# Minibinder design against a YlbF family regulator

The target is a YlbF family regulator, possibly a single domain of the full protein. Its binding site is almost entirely helical, combining one long helical face with parts of the helices near the N terminus.

Target sequence: MGDFNDIVNMQHLNNALQQSIKMLKQTGKEYAGKEMEYKMALNKKALRLREEKDMPVTLINQVIYGYEDIAKKRFERDVAEAIYKANQEAINSYKLQIRILDNQIGREWGSNA

The starting design was a 92-residue minibinder that met this site with two helices and their adjoining loops.

Starting sequence: MSEKKIEEALDLLLKVLELIVEKILARMAEYLAANPGSEEARKVVRVNIKKVKDFLDKLIKAFENLPSSIYDKFKKKVDELKKKLDDFLKNN

In silico complex, binder last:
């Protein structure tokens, strides 16, 4: 009875793992896209501040993250990164749980042998 | 025995999710502070909170077939994280 439940639970965890691995392509792509948008916006703003306002580089580095458009893209990147990392950690958790169940099944099978 | 170790693995995931949610809360505060009084900034925050909550709901569903004592504890704790995100918007 316990061995049967562990096998069924492992099947469910394997399905969740495969779905999460498929989803990782999407969450990774979203994070990479938001990172690129943020870095591009950051570079364009820094160049504009340098060229149009003659702002010293040290001052640019101090203030650039407070501009509304930069703050928006940084926030959107941080959310996409968080979802991507949570996806990775869920995968790690499924793998650990599968290993735990596999070891338990092996002990029960070995004791019967 | 395996149920106890499964709970420990889920507790580790929950600790990471707590850190992630706290980072998101901090970034929401920074973003709203950079855009004081902005209704557009509040809309952006709401859209992105929904993305996080939708992902958290997928995690809850992925564990729905584990023993109910384990699942119910996990779901309750993830729902608490979702509430922290919702409460932030109400208070800001």
């Amino acid at each position: 009875m316990g061995d049967f439940n562990d096998i069924v639970n492992m099947q469910h965890l394997n399905n969740a793992l495969q779905q999460s691995i498929k989803m990782l392509k999407q969450t990774g792509k979203e994070y990479a896209g938001k990172e690129m948008e943020y870095k591009m916006a950051l570079n364009k703003k820094a160049l504009r501040l340098r060229e149009e306002k003659d702002m010293p580089v040290t001052l640019i580095n101090q203030v650039i993250y407070g501009y509304e458009d930069i703050a928006k893209k940084r926030f959107e990147r941080d959310v996409a990164e968080a979802i991507y990392k949570a996806n990775q950690e869920a995968i790690n958790s499924y793998k650990l749980q599968i290993r735990i169940l596999d070891n338990q099944i092996g002990r029960e099978w070995g004791s019967n042998a | 025995m395996s149920e106890k170790k499964i709970e420990e693995a889920l507790d580790l995931l929950l600790k990471v999710l707590e850190l992630i949610v706290e980072k998101i809360l901090a970034r929401m505060a920074e973003y709203l502070a950079a855009n004081p009084g902005s209704e557009e900034a509040r809309k952006v925050v709401r859209v992105n909170i929904k993305k996080v909550k939708d992902f958290l709901d997928k995690l809850i569903k992925a564990f729905e077939n584990l023993p109910s004592s384990i699942y119910d504890k996990f779901k309750k704790k993830v729902d608490e994280l979702k509430k922290k995100l919702d409460d932030f918007l109400k208070n800001n």

All complexes described here were modeled, and the binding outcomes are predictions, not measurements. Each round edited the incumbent, the best design up to that point, and was compared with it.

## Binder helix 1 and the target's long face

Round 1 combined I6K in helix 1 with N65Q in the loop after helix 2, and predicted binding was unchanged. Binder I6 had rested against target Q97, I100 and L101, whereas lysine kept only I100. Binder Q65 stayed against target H12 and added a hydrogen bond involving backbone. Either both edits were mild or they offset each other, and neither was kept.

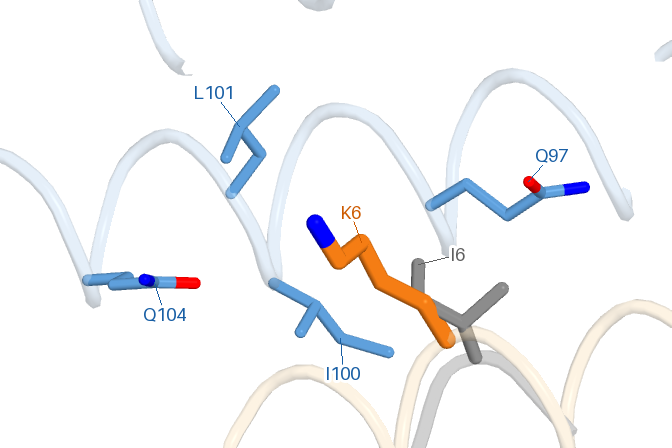
I6K beside target Q97, I100, L101 and Q104, with the old side chain gray, the new one orange and target residues blue. In every panel, a dashed line is a polar contact in that particular model; the description keeps to bonds found in a majority of the models.

Round 2 paired L13T with L59N in helix 2 and underperformed in silico. Binder L13 had spanned target E89, A90 and S93; threonine held only S93, with a hydrogen bond. Binder position 59 merely grazed target A90 and Y94, and as asparagine also M23. Making both leucines polar may have weakened the interface or the binder's own core. The pair was dropped.

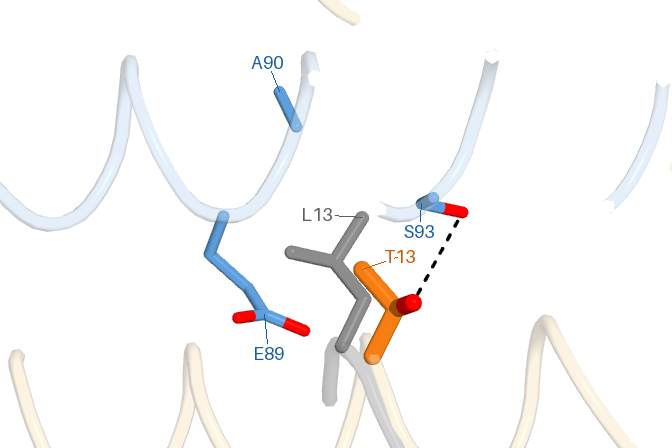
L13T with target E89, A90 and S93.

## The target surface from A71 to N87

Round 3 made N48R and F55L in helix 2, which were computed to be strongly unfavorable. Binder N48 had lain against target F75 and V79, while F55 bridged target M23, I83, A86 and N87. The variant could not be placed reliably, so its contacts are unknown. Leucine may have underfilled the ring's space, or the long, charged arginine may have suited its nonpolar neighbors poorly. Both were discarded.

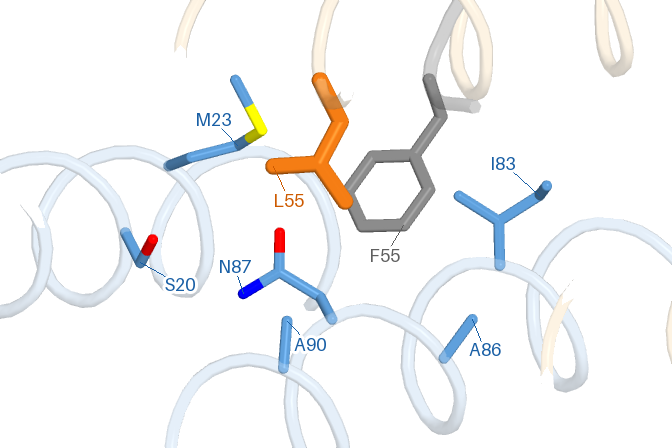
F55L with target S20, M23, I83, A86, N87 and A90.

Round 4 introduced K23M and Y31T in helix 1, and predicted binding was greatly reduced. Binder K23 had formed a salt bridge with target E81, and Y31 had covered target A71, K72 and F75. Again, no trustworthy binding arrangement emerged. Methionine cannot form that bridge and threonine lacks tyrosine's reach, so either could have contributed. The starting design remained the incumbent.

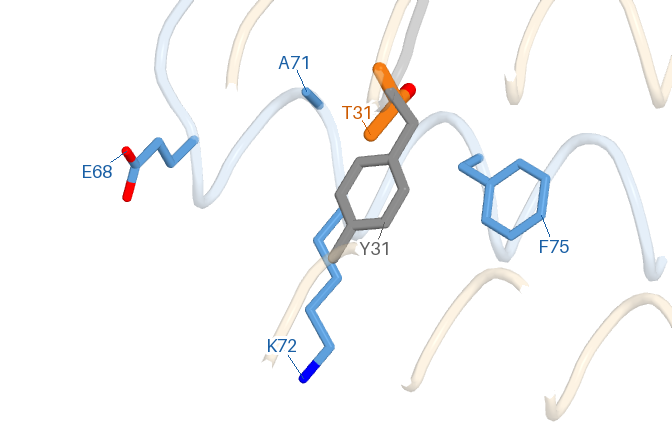
Y31T, laid onto the earlier design's pose, with target E68, A71, K72 and F75.

## Opposite target E89

In round 5, L13S left predicted binding about the same and was not kept. Serine gave up leucine's contact with target A90 but hydrogen-bonded to E89 and S93, which may have compensated. Since a small polar residue was tolerated here, suspicion for round 2 shifts toward L59N, although threonine was never tested alone.

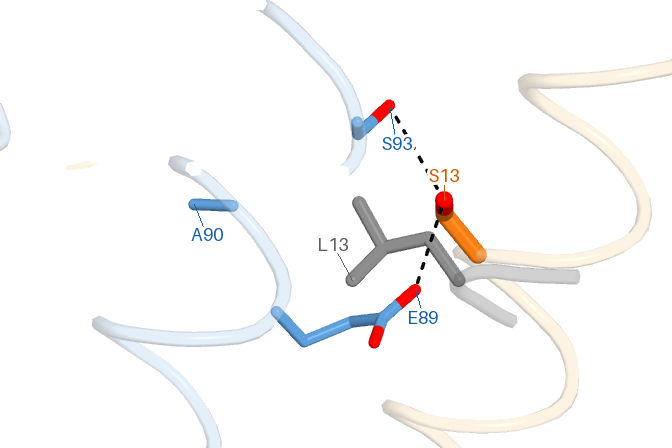
L13S with target E89, A90 and S93.

Round 6 made V16K in helix 1, an edit expected to enhance affinity. Like valine, lysine lay against target E89, and binder L17 gained contact with target A86. A positive side chain beside a glutamate offers a plausible explanation, though a salt bridge between them appeared only in later models. This design became the incumbent.

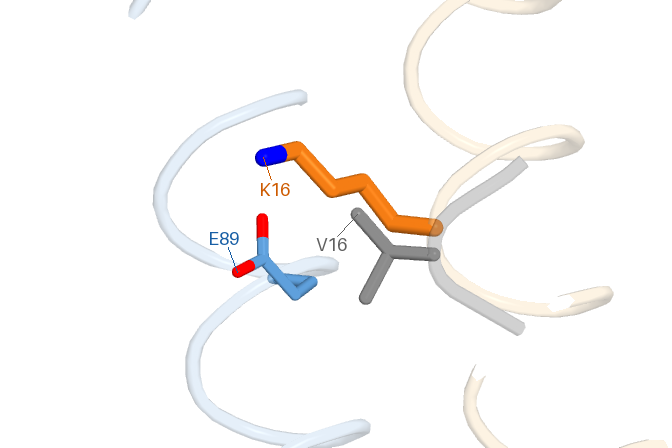
V16K with target E89.

## The binder's loops and the surface around target Y94

Round 7 combined N35F, in the loop between the helices, with A62Q in helix 2, and outperformed the incumbent in silico. Binder N35 had touched only target E68, while phenylalanine extended to Y67 and A71 as well. Binder A62 had touched target Y94; glutamine kept that contact, hydrogen-bonded to the tyrosine and reached S20. Wider coverage at either position could explain the gain. Both edits were carried forward.

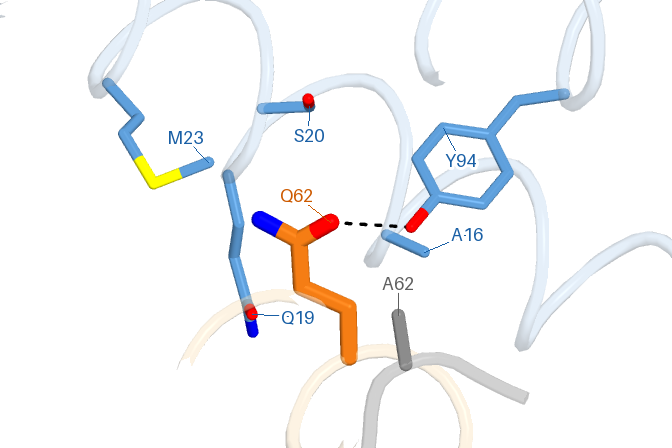
A62Q with target A16, Q19, S20, M23 and Y94.

Round 8 tried L13F and I20M in helix 1, with no appreciable change in predicted binding. Phenylalanine met the same target residues as leucine: E89, A90 and S93. Methionine retained target A82 and A86 but lost K85. The extra bulk apparently found little new surface, and the incumbent stayed.

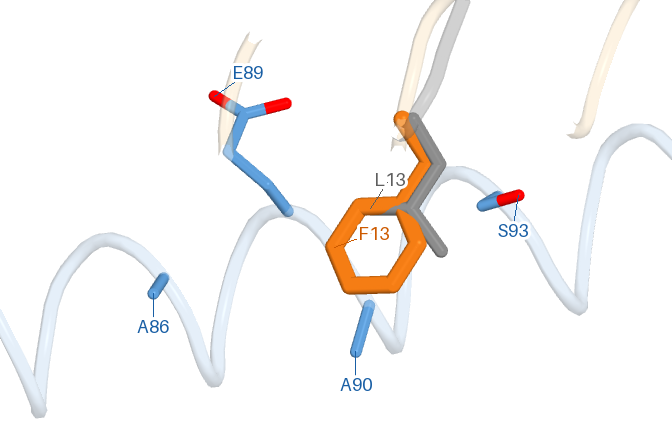
L13F with target A86, E89, A90 and S93.

Round 9 tested N65Q alone, and it was computed to be neutral. The longer amide still rested against target H12, without the hydrogen bond seen in round 1. The edit was not retained.

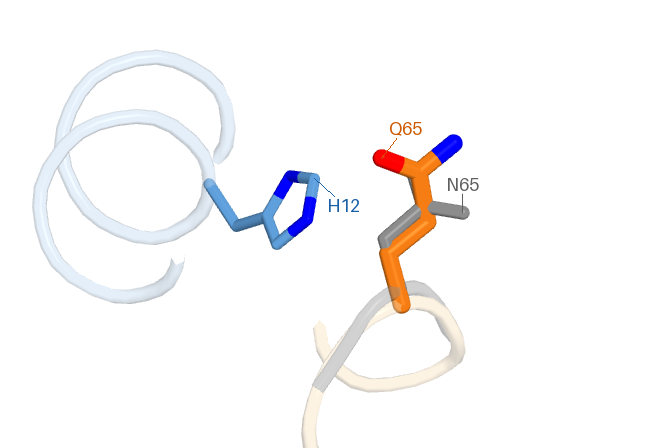
N65Q with target H12.

In round 10, Q62S performed on a par with the incumbent in silico and was set aside. Serine lost glutamine's contact with target S20 but preserved the hydrogen bond to Y94, suggesting that a long side chain was unnecessary. Elsewhere, the salt bridge between binder K16 and target E89 disappeared without an evident net cost.

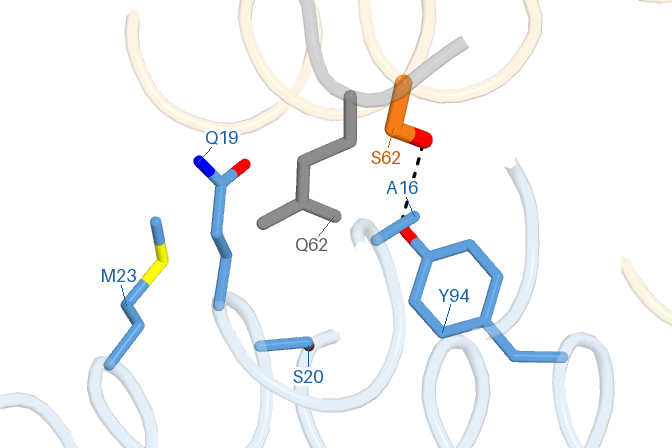
Q62S with target A16, Q19, S20, M23 and Y94.

## Charged and polar positions

Round 11 brought E40D and N48H into helix 2, and predicted binding held steady. Binder E40 had formed a salt bridge with target K72, whereas the shorter aspartate only brushed E68. Histidine kept asparagine's contacts with target F75 and V79 and added E76. Position 48 could thus accept a modest ring, which does not settle what arginine did in round 3. Neither edit was adopted.

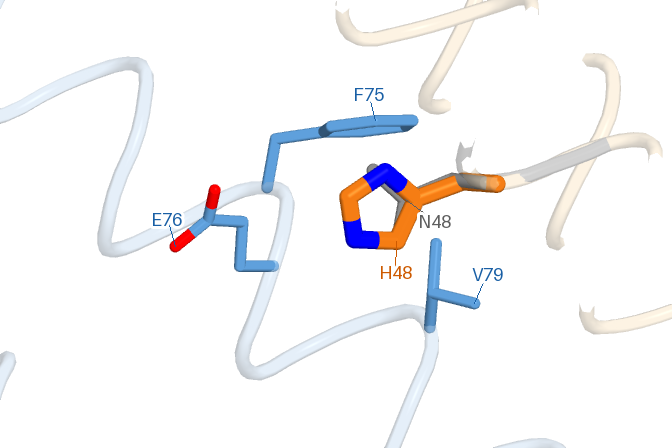
N48H with target F75, E76 and V79.

Round 12 made K5L in helix 1, which was not expected to alter affinity. Leucine retained the contact with target I100 and removed a positive charge near target R107. That repulsion was probably weak, perhaps because the helix end was exposed to water. The incumbent kept K5.

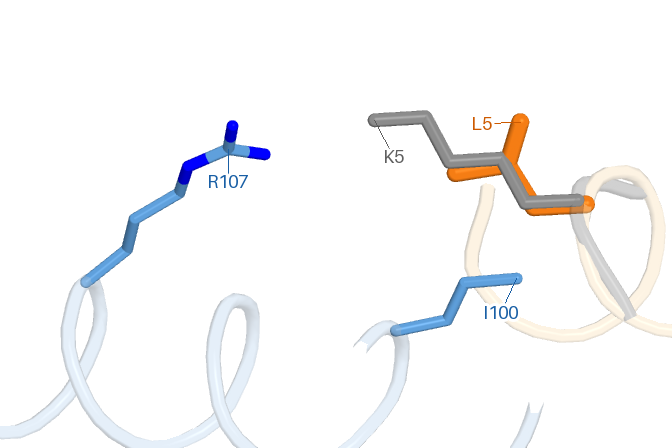
K5L with target I100 and R107.

In round 13, the helix 1 edit R27E left predicted binding essentially unchanged. Arginine had touched target F75 and formed a salt bridge with D78. Glutamate kept the F75 contact but placed a like charge beside D78. The contacts do not explain why this reversal was tolerated, and it was not carried forward.

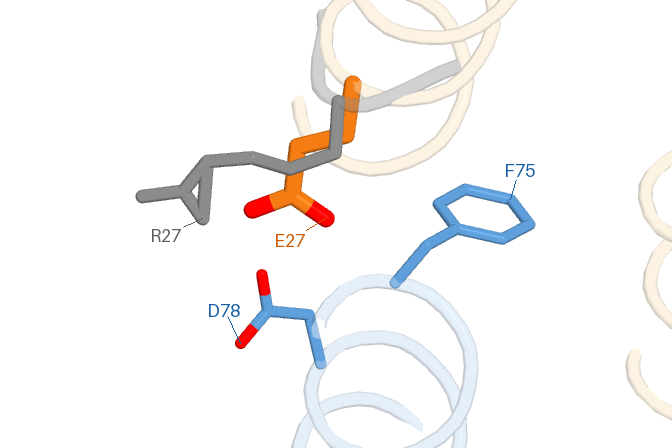
R27E with target F75 and D78.

Round 14, N65D, also matched the incumbent in silico and did not replace it. Aspartate lay against target H12 much as asparagine had, so this loop position seemed indifferent to the added charge.

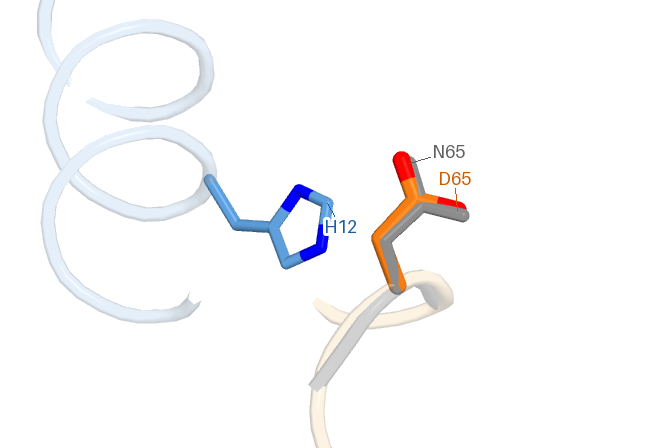
N65D with target H12.

## Around target S20 and M23

Round 15 paired L10N in helix 1 with Q62E, and the combination was computed to be neutral. Binder N10 replaced leucine's nonpolar contact with target Q97 by a hydrogen bond. Binder E62 kept the bond to target Y94, added bonds to S20, including its backbone, and reached A16 and Q19. The cost of taking these polar groups out of water may have canceled their benefit. Both edits were dropped.

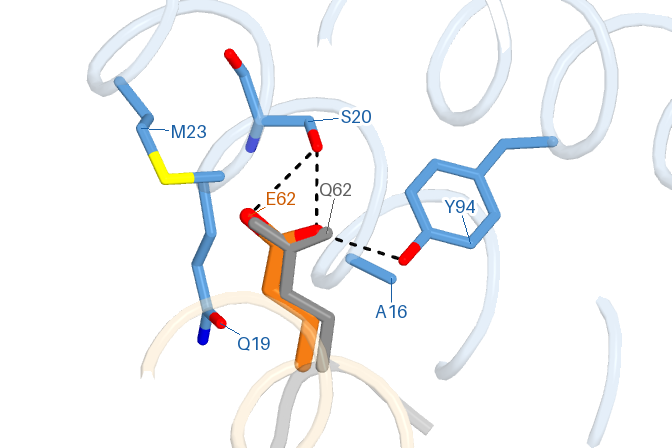
Q62E with target A16, Q19, S20, M23 and Y94.

Round 16 combined K5Q with K58F in helix 2, and predicted binding stayed level. Binder Q5 kept target I100 while shedding the charge near R107. Binder K58 had touched only target M23, whereas phenylalanine also covered Q19 and S20. However, binder Q62 lost its hold on target Y94, possibly offsetting the new coverage. The incumbent stood.

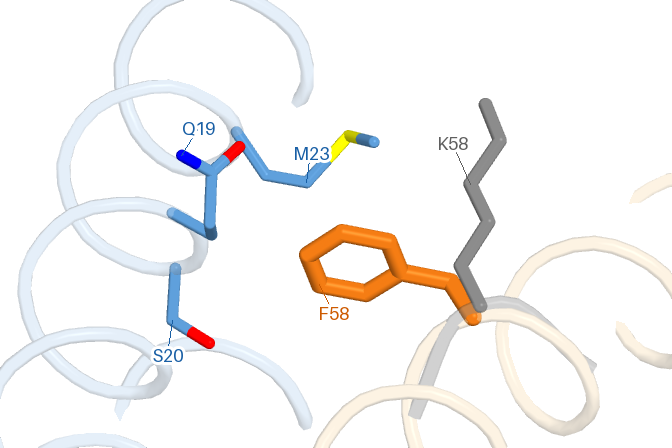
K58F with target Q19, S20 and M23.

Round 17 made V45L and K58E in helix 2, with no shift in expected affinity. Leucine touched target F75 as valine had, and glutamate touched target M23 as lysine had. That contact probably relied on the side chain's carbon stem more than its charge. Neither edit was kept.

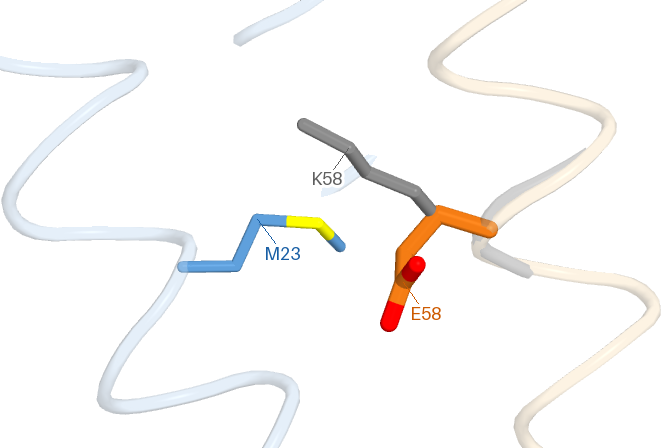
K58E with target M23.

## The resulting design

The best design came from round 7 and carried V16K, N35F and A62Q. It outperformed the starting design in silico, and its interface was modeled with confidence.

Final sequence: MSEKKIEEALDLLLKKLELIVEKILARMAEYLAAFPGSEEARKVVRVNIKKVKDFLDKLIKQFENLPSSIYDKFKKKVDELKKKLDDFLKNN

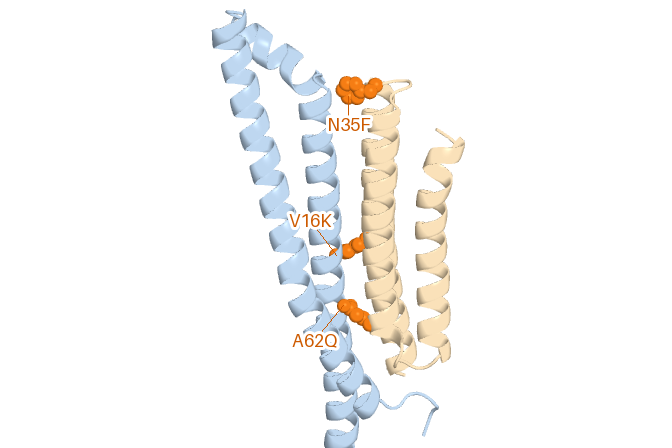
The whole final complex, with the target pale blue, the binder pale orange and side chains that differ from the start shown as orange spheres.

## What this target wants from a binder

The predictions favor broad coverage of the target's long helical face. Binder Y31, M28, V44 and V45 gathered around target F75, while binder F55 spanned target M23, I83, A86 and N87. Keeping aromatics at 31 and 55 is prudent, although each was replaced only alongside another edit.

Lysine at binder position 16, facing target E89, was the only predicted gain traced to a single edit. The predictions also favor phenylalanine at 35, against target Y67 and A71, together with a hydrogen-bonding residue at 62, near target Y94. Glutamine, serine and glutamate all made that bond.

Binder positions 5, 13, 27, 58 and 65 tolerated varied side chains, and extra contacts or relief of charge repulsion did not by themselves improve predicted binding. The combinations to avoid are N48R with F55L, K23M with Y31T and, less severely, L13T with L59N.